# A minibinder for a mycobacterial HTH hxlR-type protein

The target is an HTH hxlR-type domain-containing protein from Mycobacterium.

Target sequence: MTLRGRGADDDASIAHDWCPMERALKEIGTNSALLLLREIFWGARRFDQLARGADITEQMAAIRLKQLVEAGILTKQPYQEPGQRTRYEYVLTSRGRELYPVIVGLIEFGLLLQGDSSRLDLVHGGGCGAKVVSVVQCAQGHVVPLDQTDVRIARKTPNP

Starting binder sequence: DEDKDERAMKKFFKRQKKKYKKYKKKGVSSKEFNKILWKAFKKEFGDKWEEMIDDYLEYYEGFQ

A model of the two together, with the target as the first chain:
Amino acid sequence: MTLRGRGADDDASIAHDWCPMERALKEIGTNSALLLLREIFWGARRFDQLARGADITEQMAAIRLKQLVEAGILTKQPYQEPGQRTRYEYVLTSRGRELYPVIVGLIEFGLLLQGDSSRLDLVHGGGCGAKVVSVVQCAQGHVVPLDQTDVRIARKTPNP
Amino acid sequence: DEDKDERAMKKFFKRQKKKYKKYKKKGVSSKEFNKILWKAFKKEFGDKWEEMIDDYLEYYEGFQ
Repeated sequence: MTLRGRGADDDASIAHDWCPMERALKEIGTNSALLLLREIFWGARRFDQLARGADITEQMAAIRLKQLVEAGILTKQPYQEPGQRTRYEYVLTSRGRELYPVIVGLIEFGLLLQGDSSRLDLVHGGGCGAKVVSVVQCAQGHVVPLDQTDVRIARKTPNP
Repeated sequence: DEDKDERAMKKFFKRQKKKYKKYKKKGVSSKEFNKILWKAFKKEFGDKWEEMIDDYLEYYEGFQ
């Protein structure tokens, strides 16, 4: 991956205000946020399930879930089973579903680190059974390797 | 309704500020007090505590 087409930029600190990776990290860039998202993608919905599955304190879970709702990644909604109290659950938004490739990428890298000791597989359901793998493609559908990816940064007009 | 919940949470945190001051003098860390605070919150509001998490967090942010 190579930085190309970069406009002249004398102030490296500007990168922190406009970088899309740092923007994403503001919303999901903690271990607890990512582990809660893992639990959500695996089907957990209620507060106690999420805190337990992420193996974090309930107070940390409350803070992170509120942040994910404020970011528009989750919604908090009432849920009631017949004959039971109203409970609350956390559900992915359409924005939150866009994190699916990020979650898969993290799991895939973790599987690489674990090697033969891994106990988890992601498989294509519906009778296929093949391992799910992440692939980087361009908008034209080409598989794009790391050494053929260019990073381009547009120059912004200076403030008056 | 919301006014009652907000007043109850305000009173709860007012009491917790007094408690924190006392525990701090005894050498209890902020991290350990946060555990005590969360348990006290759940006990104070009983079965209603899940509904009140957002109210709790608003006061908690200003508490620390």

Every structure here is computed, and every binding outcome is inferred from those models rather than measured.

## Binder helix 3 and the loop before it

The first variant is L57V, and the predicted verdict is a gain. In binder helix 3, valine lies against target A62, I63 and K66, just as leucine does. Binder I53 now reaches target A62, binder D54 meets target K66, and binder N34 meets target Q59, suggesting that the shorter side chain lets the partners settle closer. The edit is carried forward.

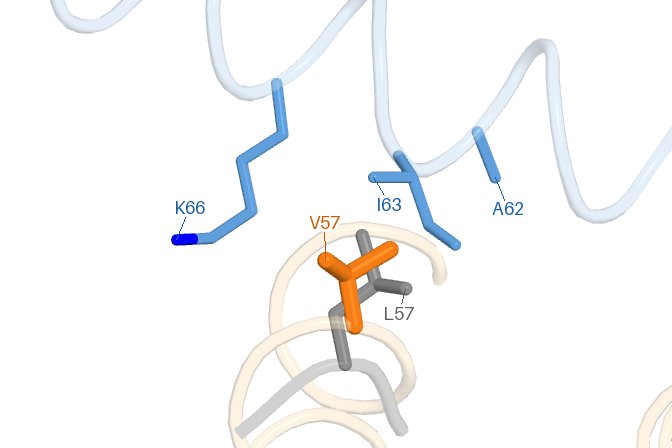
Binder L57V beside target A62, I63 and K66, with the old side chain gray, the new one orange and target residues blue. These views use one predicted model apiece and draw its polar contacts as dashes; only those that persist from model to model count as bonds in the text.

Following D47H+E50D, predicted affinity decreases relative to the best design so far. In the binder's loop, H47 keeps the contact with target R85 and adds a backbone hydrogen bond to it. Binder D50 retains the salt bridge to target R87 but no longer rests against that residue. Aspartate's shorter reach may be the cost, although the edits are not separated.

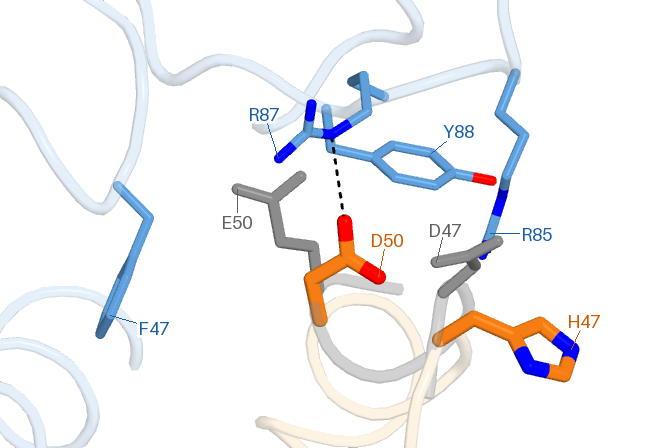
Binder D47H+E50D with target F47, R85, R87 and Y88.

Consider E50D+V57D, which is predicted to hurt binding severely. The binder cannot be placed reliably, so there are no new contacts to read. The earlier geometry suggests that a carboxylate at binder position 57 would pay heavily to shed water beside nonpolar target A62 and I63, and the shorter acid at binder position 50 may add to the loss.

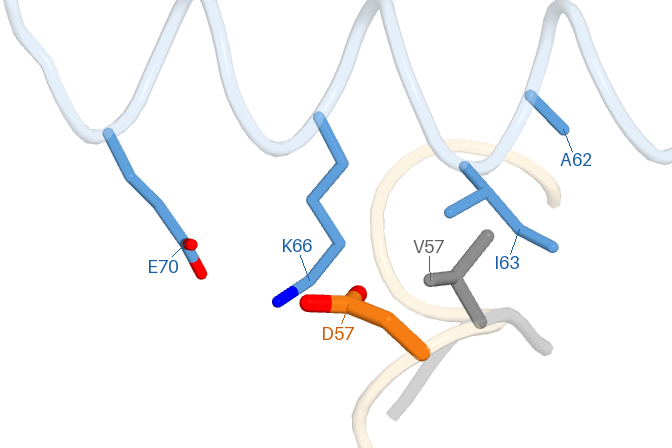
Binder V57D, laid onto the earlier design's pose, near target A62, I63, K66 and E70.

The binder is changed by I53Y+V57Y, and the computed outcome is a steep decline, with no dependable bound arrangement. Before the edits, binder I53 lies against target F47 and A62, and binder V57 shares the A62 contact. Large aromatic rings probably overfill this space.

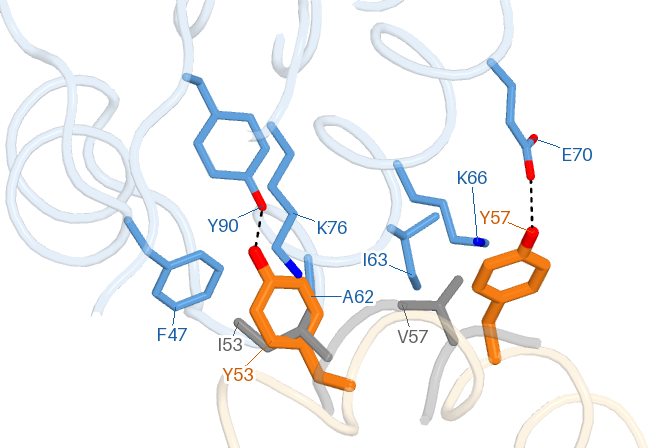
Binder I53Y+V57Y with target residues including F47, A62, I63 and K66.

For E50R+Y56A, the predicted verdict is a large loss, and the complex has no trustworthy geometry. Arginine puts a positive charge where binder E50 pairs with target R87, while alanine removes the ring and hydroxyl that binder Y56 offers target Q59. Either edit could be responsible.

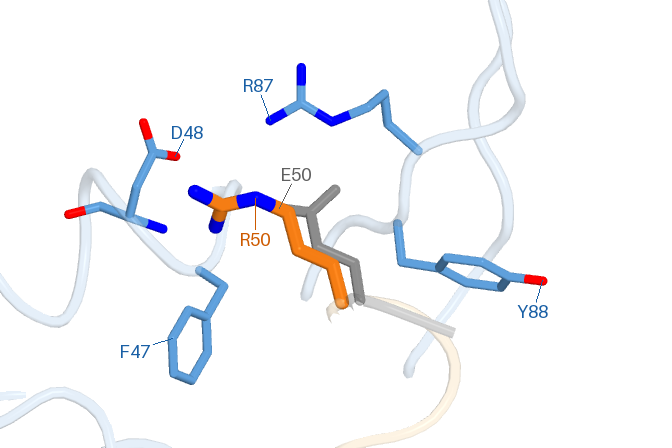
Binder E50R, laid onto the earlier design's pose, near target F47, D48, R87 and Y88.

## Along the target helix from E58 to K66

With N34D+Y56Q, modelled affinity increases over the best design so far. In binder helix 2, N34 simply touches target Q59, whereas D34 meets target T57 and accepts hydrogen bonds from the backbone of target E58 and Q59. Exposed amides at the start of a helix suit a carboxylate, which may outweigh the nearby negative charge of target E58. Binder Q56 keeps a hydrogen bond to target Q59 without tyrosine's packing.

Salt bridges also appear from binder K42 to target D48 and from binder E50 to target R85. Binder W38 gives up its hydrogen bond to target E58, and binder D54 its bridge to target K76. Both edits are carried forward, with their individual contributions unknown.

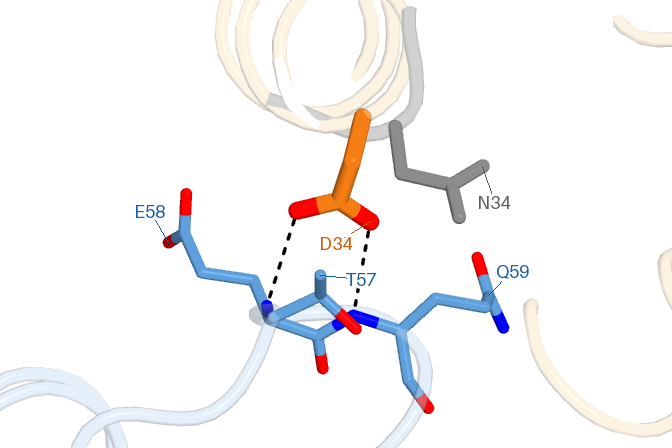
Binder N34D, with the old binder laid onto the new pose, beside target T57, E58 and Q59.

Take W49F+V57L, which is expected to hurt binding greatly. No convincing complex emerges. Phenylalanine shrinks the surface that binder W49, in helix 3, presents to target F47 and D48, while leucine restores bulk beside target A62 and I63. Together they plausibly upset the seating of the binder helix.

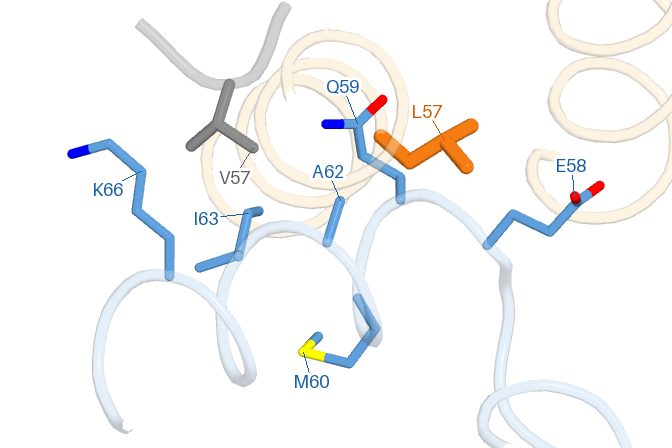
Binder V57L, laid onto the earlier design's pose, near target residues including Q59, A62, I63 and K66.

The next change is D55L+E61K, and the predicted outcome is an improvement. Binder position 55 has no consistent target contact before or after. Binder E61 has none either, and its replacement sits near target K66, a like charge. Elsewhere, binder K31 gains contact with target T57, and binder D34 with target Q59. The contacts of the edited residues do not explain the gain. Both edits join the best design so far.

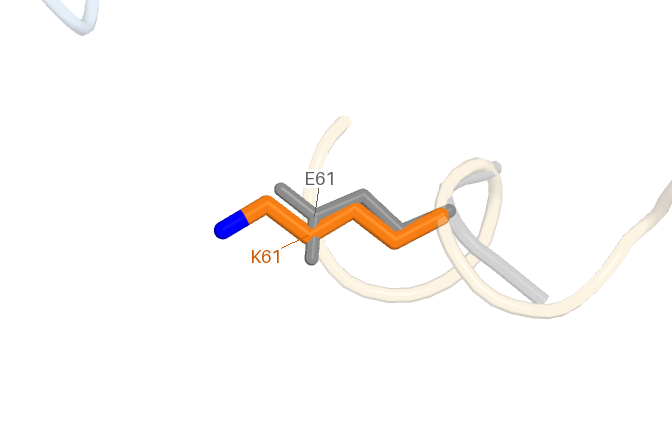
Binder E61K, with no target residue close enough to be drawn.

## Binder helix 2 and the partners of target Q59

For K31R, the computed verdict is roughly neutral. Either side chain at this helix 2 position leans on target T57, so the contact seems indifferent to which basic group ends the chain. The binder keeps its lysine.

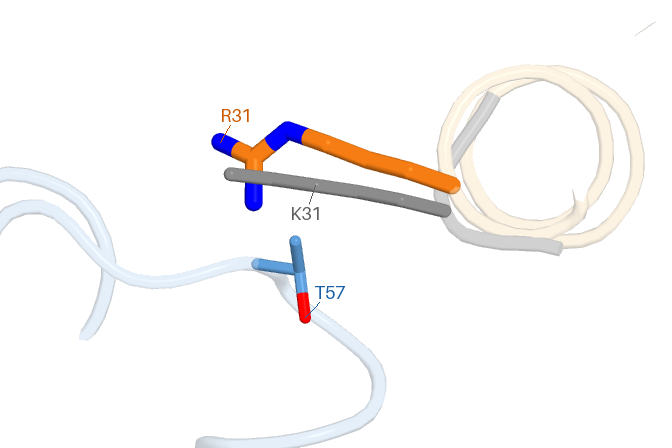
Binder K31R beside target T57.

After K42R+Y60T, predicted affinity falls below that of the best design so far. Binder K42, in helix 2, bridges target D48 and E58, but arginine pairs only with target E58. In helix 3, binder T60 hydrogen-bonds to target Q59 but lacks tyrosine's reach to target I63. Binder W49 also loses target D48, so weaker engagement of that acid is a possible cause.

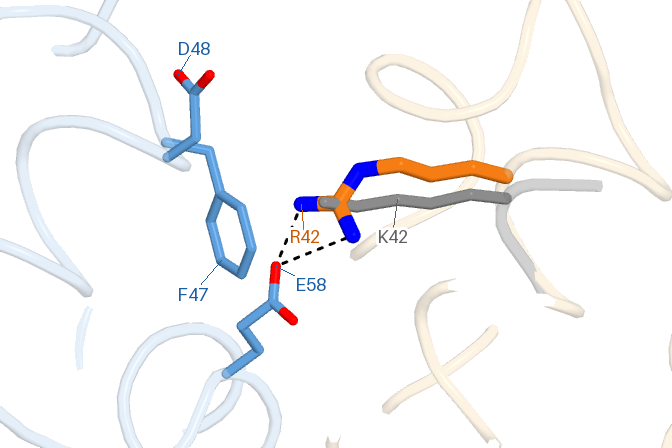
Binder K42R with target F47, D48 and E58.

Turn to Q56F+Y60F, which is predicted to hurt binding sharply. Binder F60 preserves the packing against target Q59 and I63. Binder F56, however, cannot form glutamine's hydrogen bond and only grazes target Q59, and binder W38 loses its hydrogen bond to the same residue. Depriving that target amide of polar partners may account for the decline.

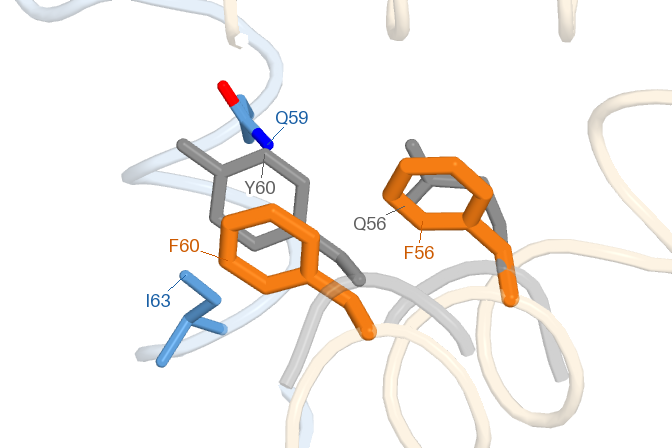
Binder Q56F+Y60F beside target Q59 and I63.

## The surface around target A62 and I63

The binder receives V57D alone, and the modelled outcome is a large decline. Aspartate forms a salt bridge with target K66 but abandons target A62 and I63, and binder W38 also loses touch with target A62. The new ion pair appears to be poor compensation for the nonpolar packing. This edit could by itself explain much of the loss with E50D+V57D.

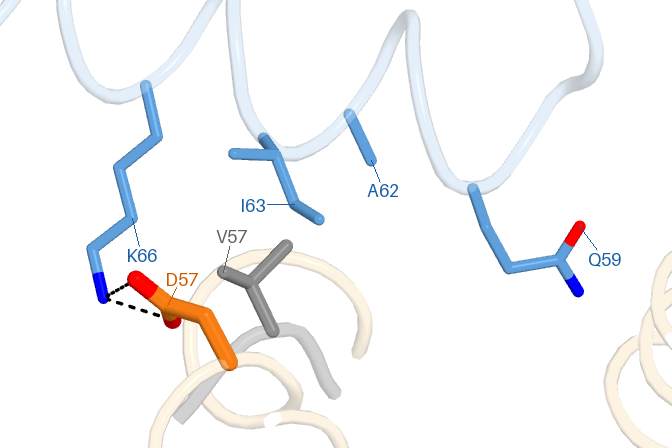
Binder V57D with target Q59, A62, I63 and K66.

For Y60S, the predicted verdict is about neutral. Serine trades tyrosine's packing against target Q59 and I63 for a hydrogen bond to target Q59, while binder D34 regains its bond to the backbone of target E58. The ring thus seems dispensable, which casts suspicion on K42R in the earlier pair, though serine is not threonine. Binder Y60 stays.

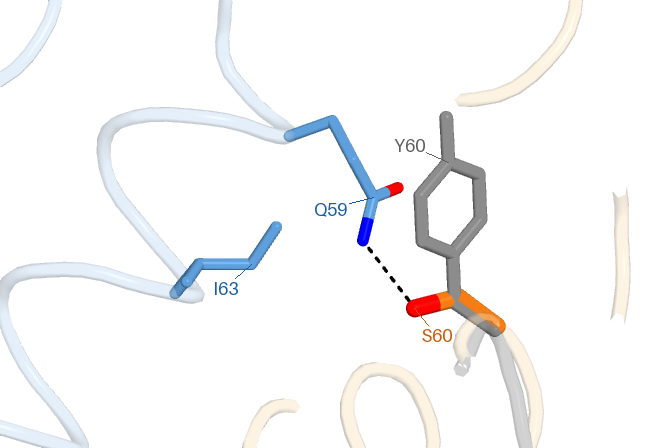
Binder Y60S beside target Q59 and I63.

Following K42Y+Q56L, expected affinity decreases against the best design so far. Binder Y42 offers a hydrogen bond to target E58 in place of lysine's salt bridges to target D48 and E58. Binder L56 scarcely reaches target Q59, and binder Y60 slips off target I63. Each edit removes a complementary polar interaction, so both may contribute.

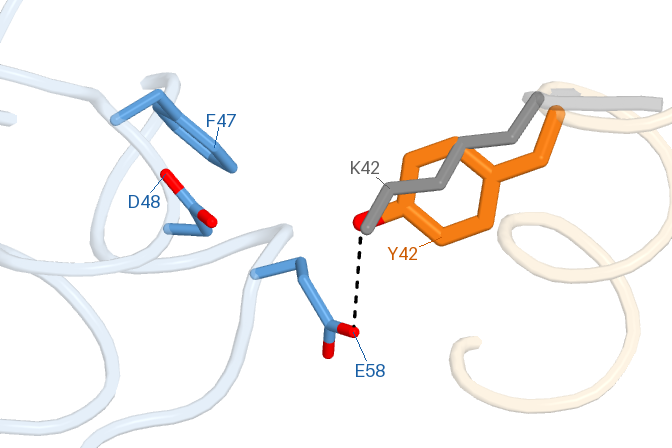
Binder K42Y with target F47, D48 and E58.

Now consider D1S+V57L, which is computed to hurt binding. The binder's first residue makes no lasting target contact in either form. Leucine meets the same target residues as valine, but binder D54 loses target K66 and binder Y60 loses target I63. This echoes L57V and suggests that the longer side chain holds its neighbours away from the target.

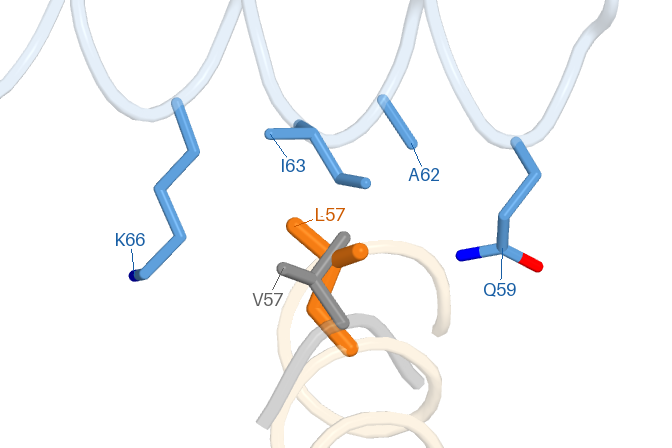
Binder V57L with target Q59, A62, I63 and K66.

## The basic patch at target R85 and R87

A single change, E50Y, is made to the binder, and the predicted outcome is a decline. Binder E50 forms salt bridges with target R85 and R87, lies against target R87 and Y88, and has a backbone hydrogen bond with target K76. Tyrosine engages only target R87, through packing and a hydrogen bond. A neutral ring apparently cannot replace an acid among these arginines.

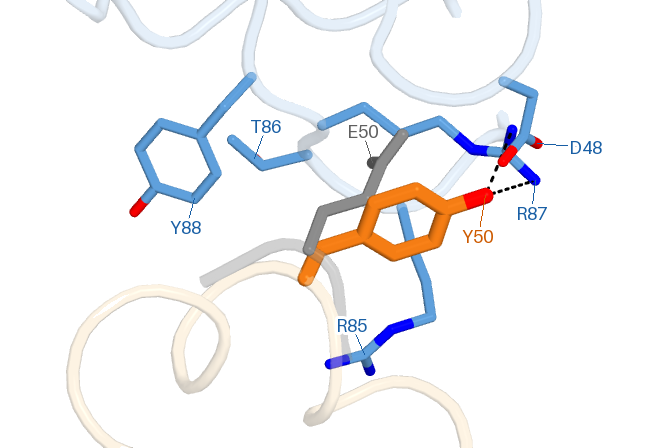
Binder E50Y with target D48, R85, T86, R87 and Y88.

For E50R+V57A, the modelled verdict is a large loss, with no reliable placement of the binder. Arginine would face the like charges of target R85 and R87, and alanine may be too small to cover target A62 and I63. Their separate effects are unknown.

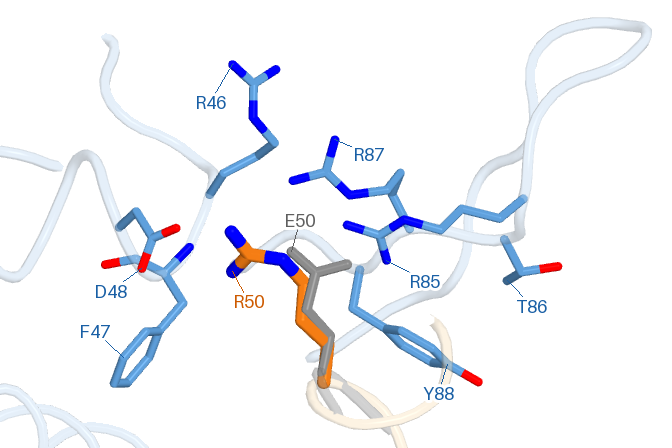
Binder E50R, laid onto the earlier design's pose, near target residues including D48, R85, R87 and Y88.

## The whole interface

The best design overall carries N34D+D55L+Y56Q+L57V+E61K. It is predicted to bind far better than the starting design, and its interface is modelled with confidence.

Final binder sequence: DEDKDERAMKKFFKRQKKKYKKYKKKGVSSKEFDKILWKAFKKEFGDKWEEMIDLQVEYYKGFQ

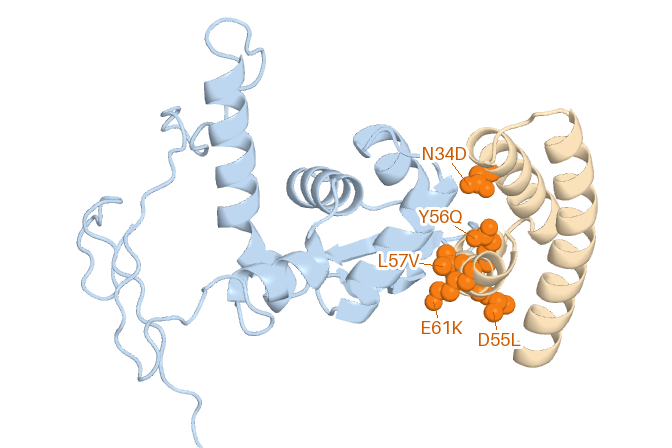
The final complex, with the target pale blue, the binder pale orange and side chains that differ from the start as orange spheres.

The predictions favor a compact nonpolar side chain at binder position 57, against target A62, I63 and K66, with valine the best of those tried. Binder W38, W49 and I53 extend the packing over target F47 and its surroundings, although none is tested alone. At binder position 50 they favor glutamate, whose charge and length suit target R85 and R87.

Evidence from paired edits, which is less direct, favors lysine at binder position 42 for target D48 and E58, a hydrogen-bonding side chain such as glutamine at binder position 56 for target Q59, and aspartate at binder position 34 near the start of that target helix. There is more freedom at binder position 31, which accepts arginine, and at binder position 60, which accepts serine.

The predictions disfavor an acid at binder position 57 and tyrosine at position 50. With the caution due to paired edits, they also argue against extra bulk at binder positions 53 and 57, a positive charge at 50, and a nonpolar side chain at 56.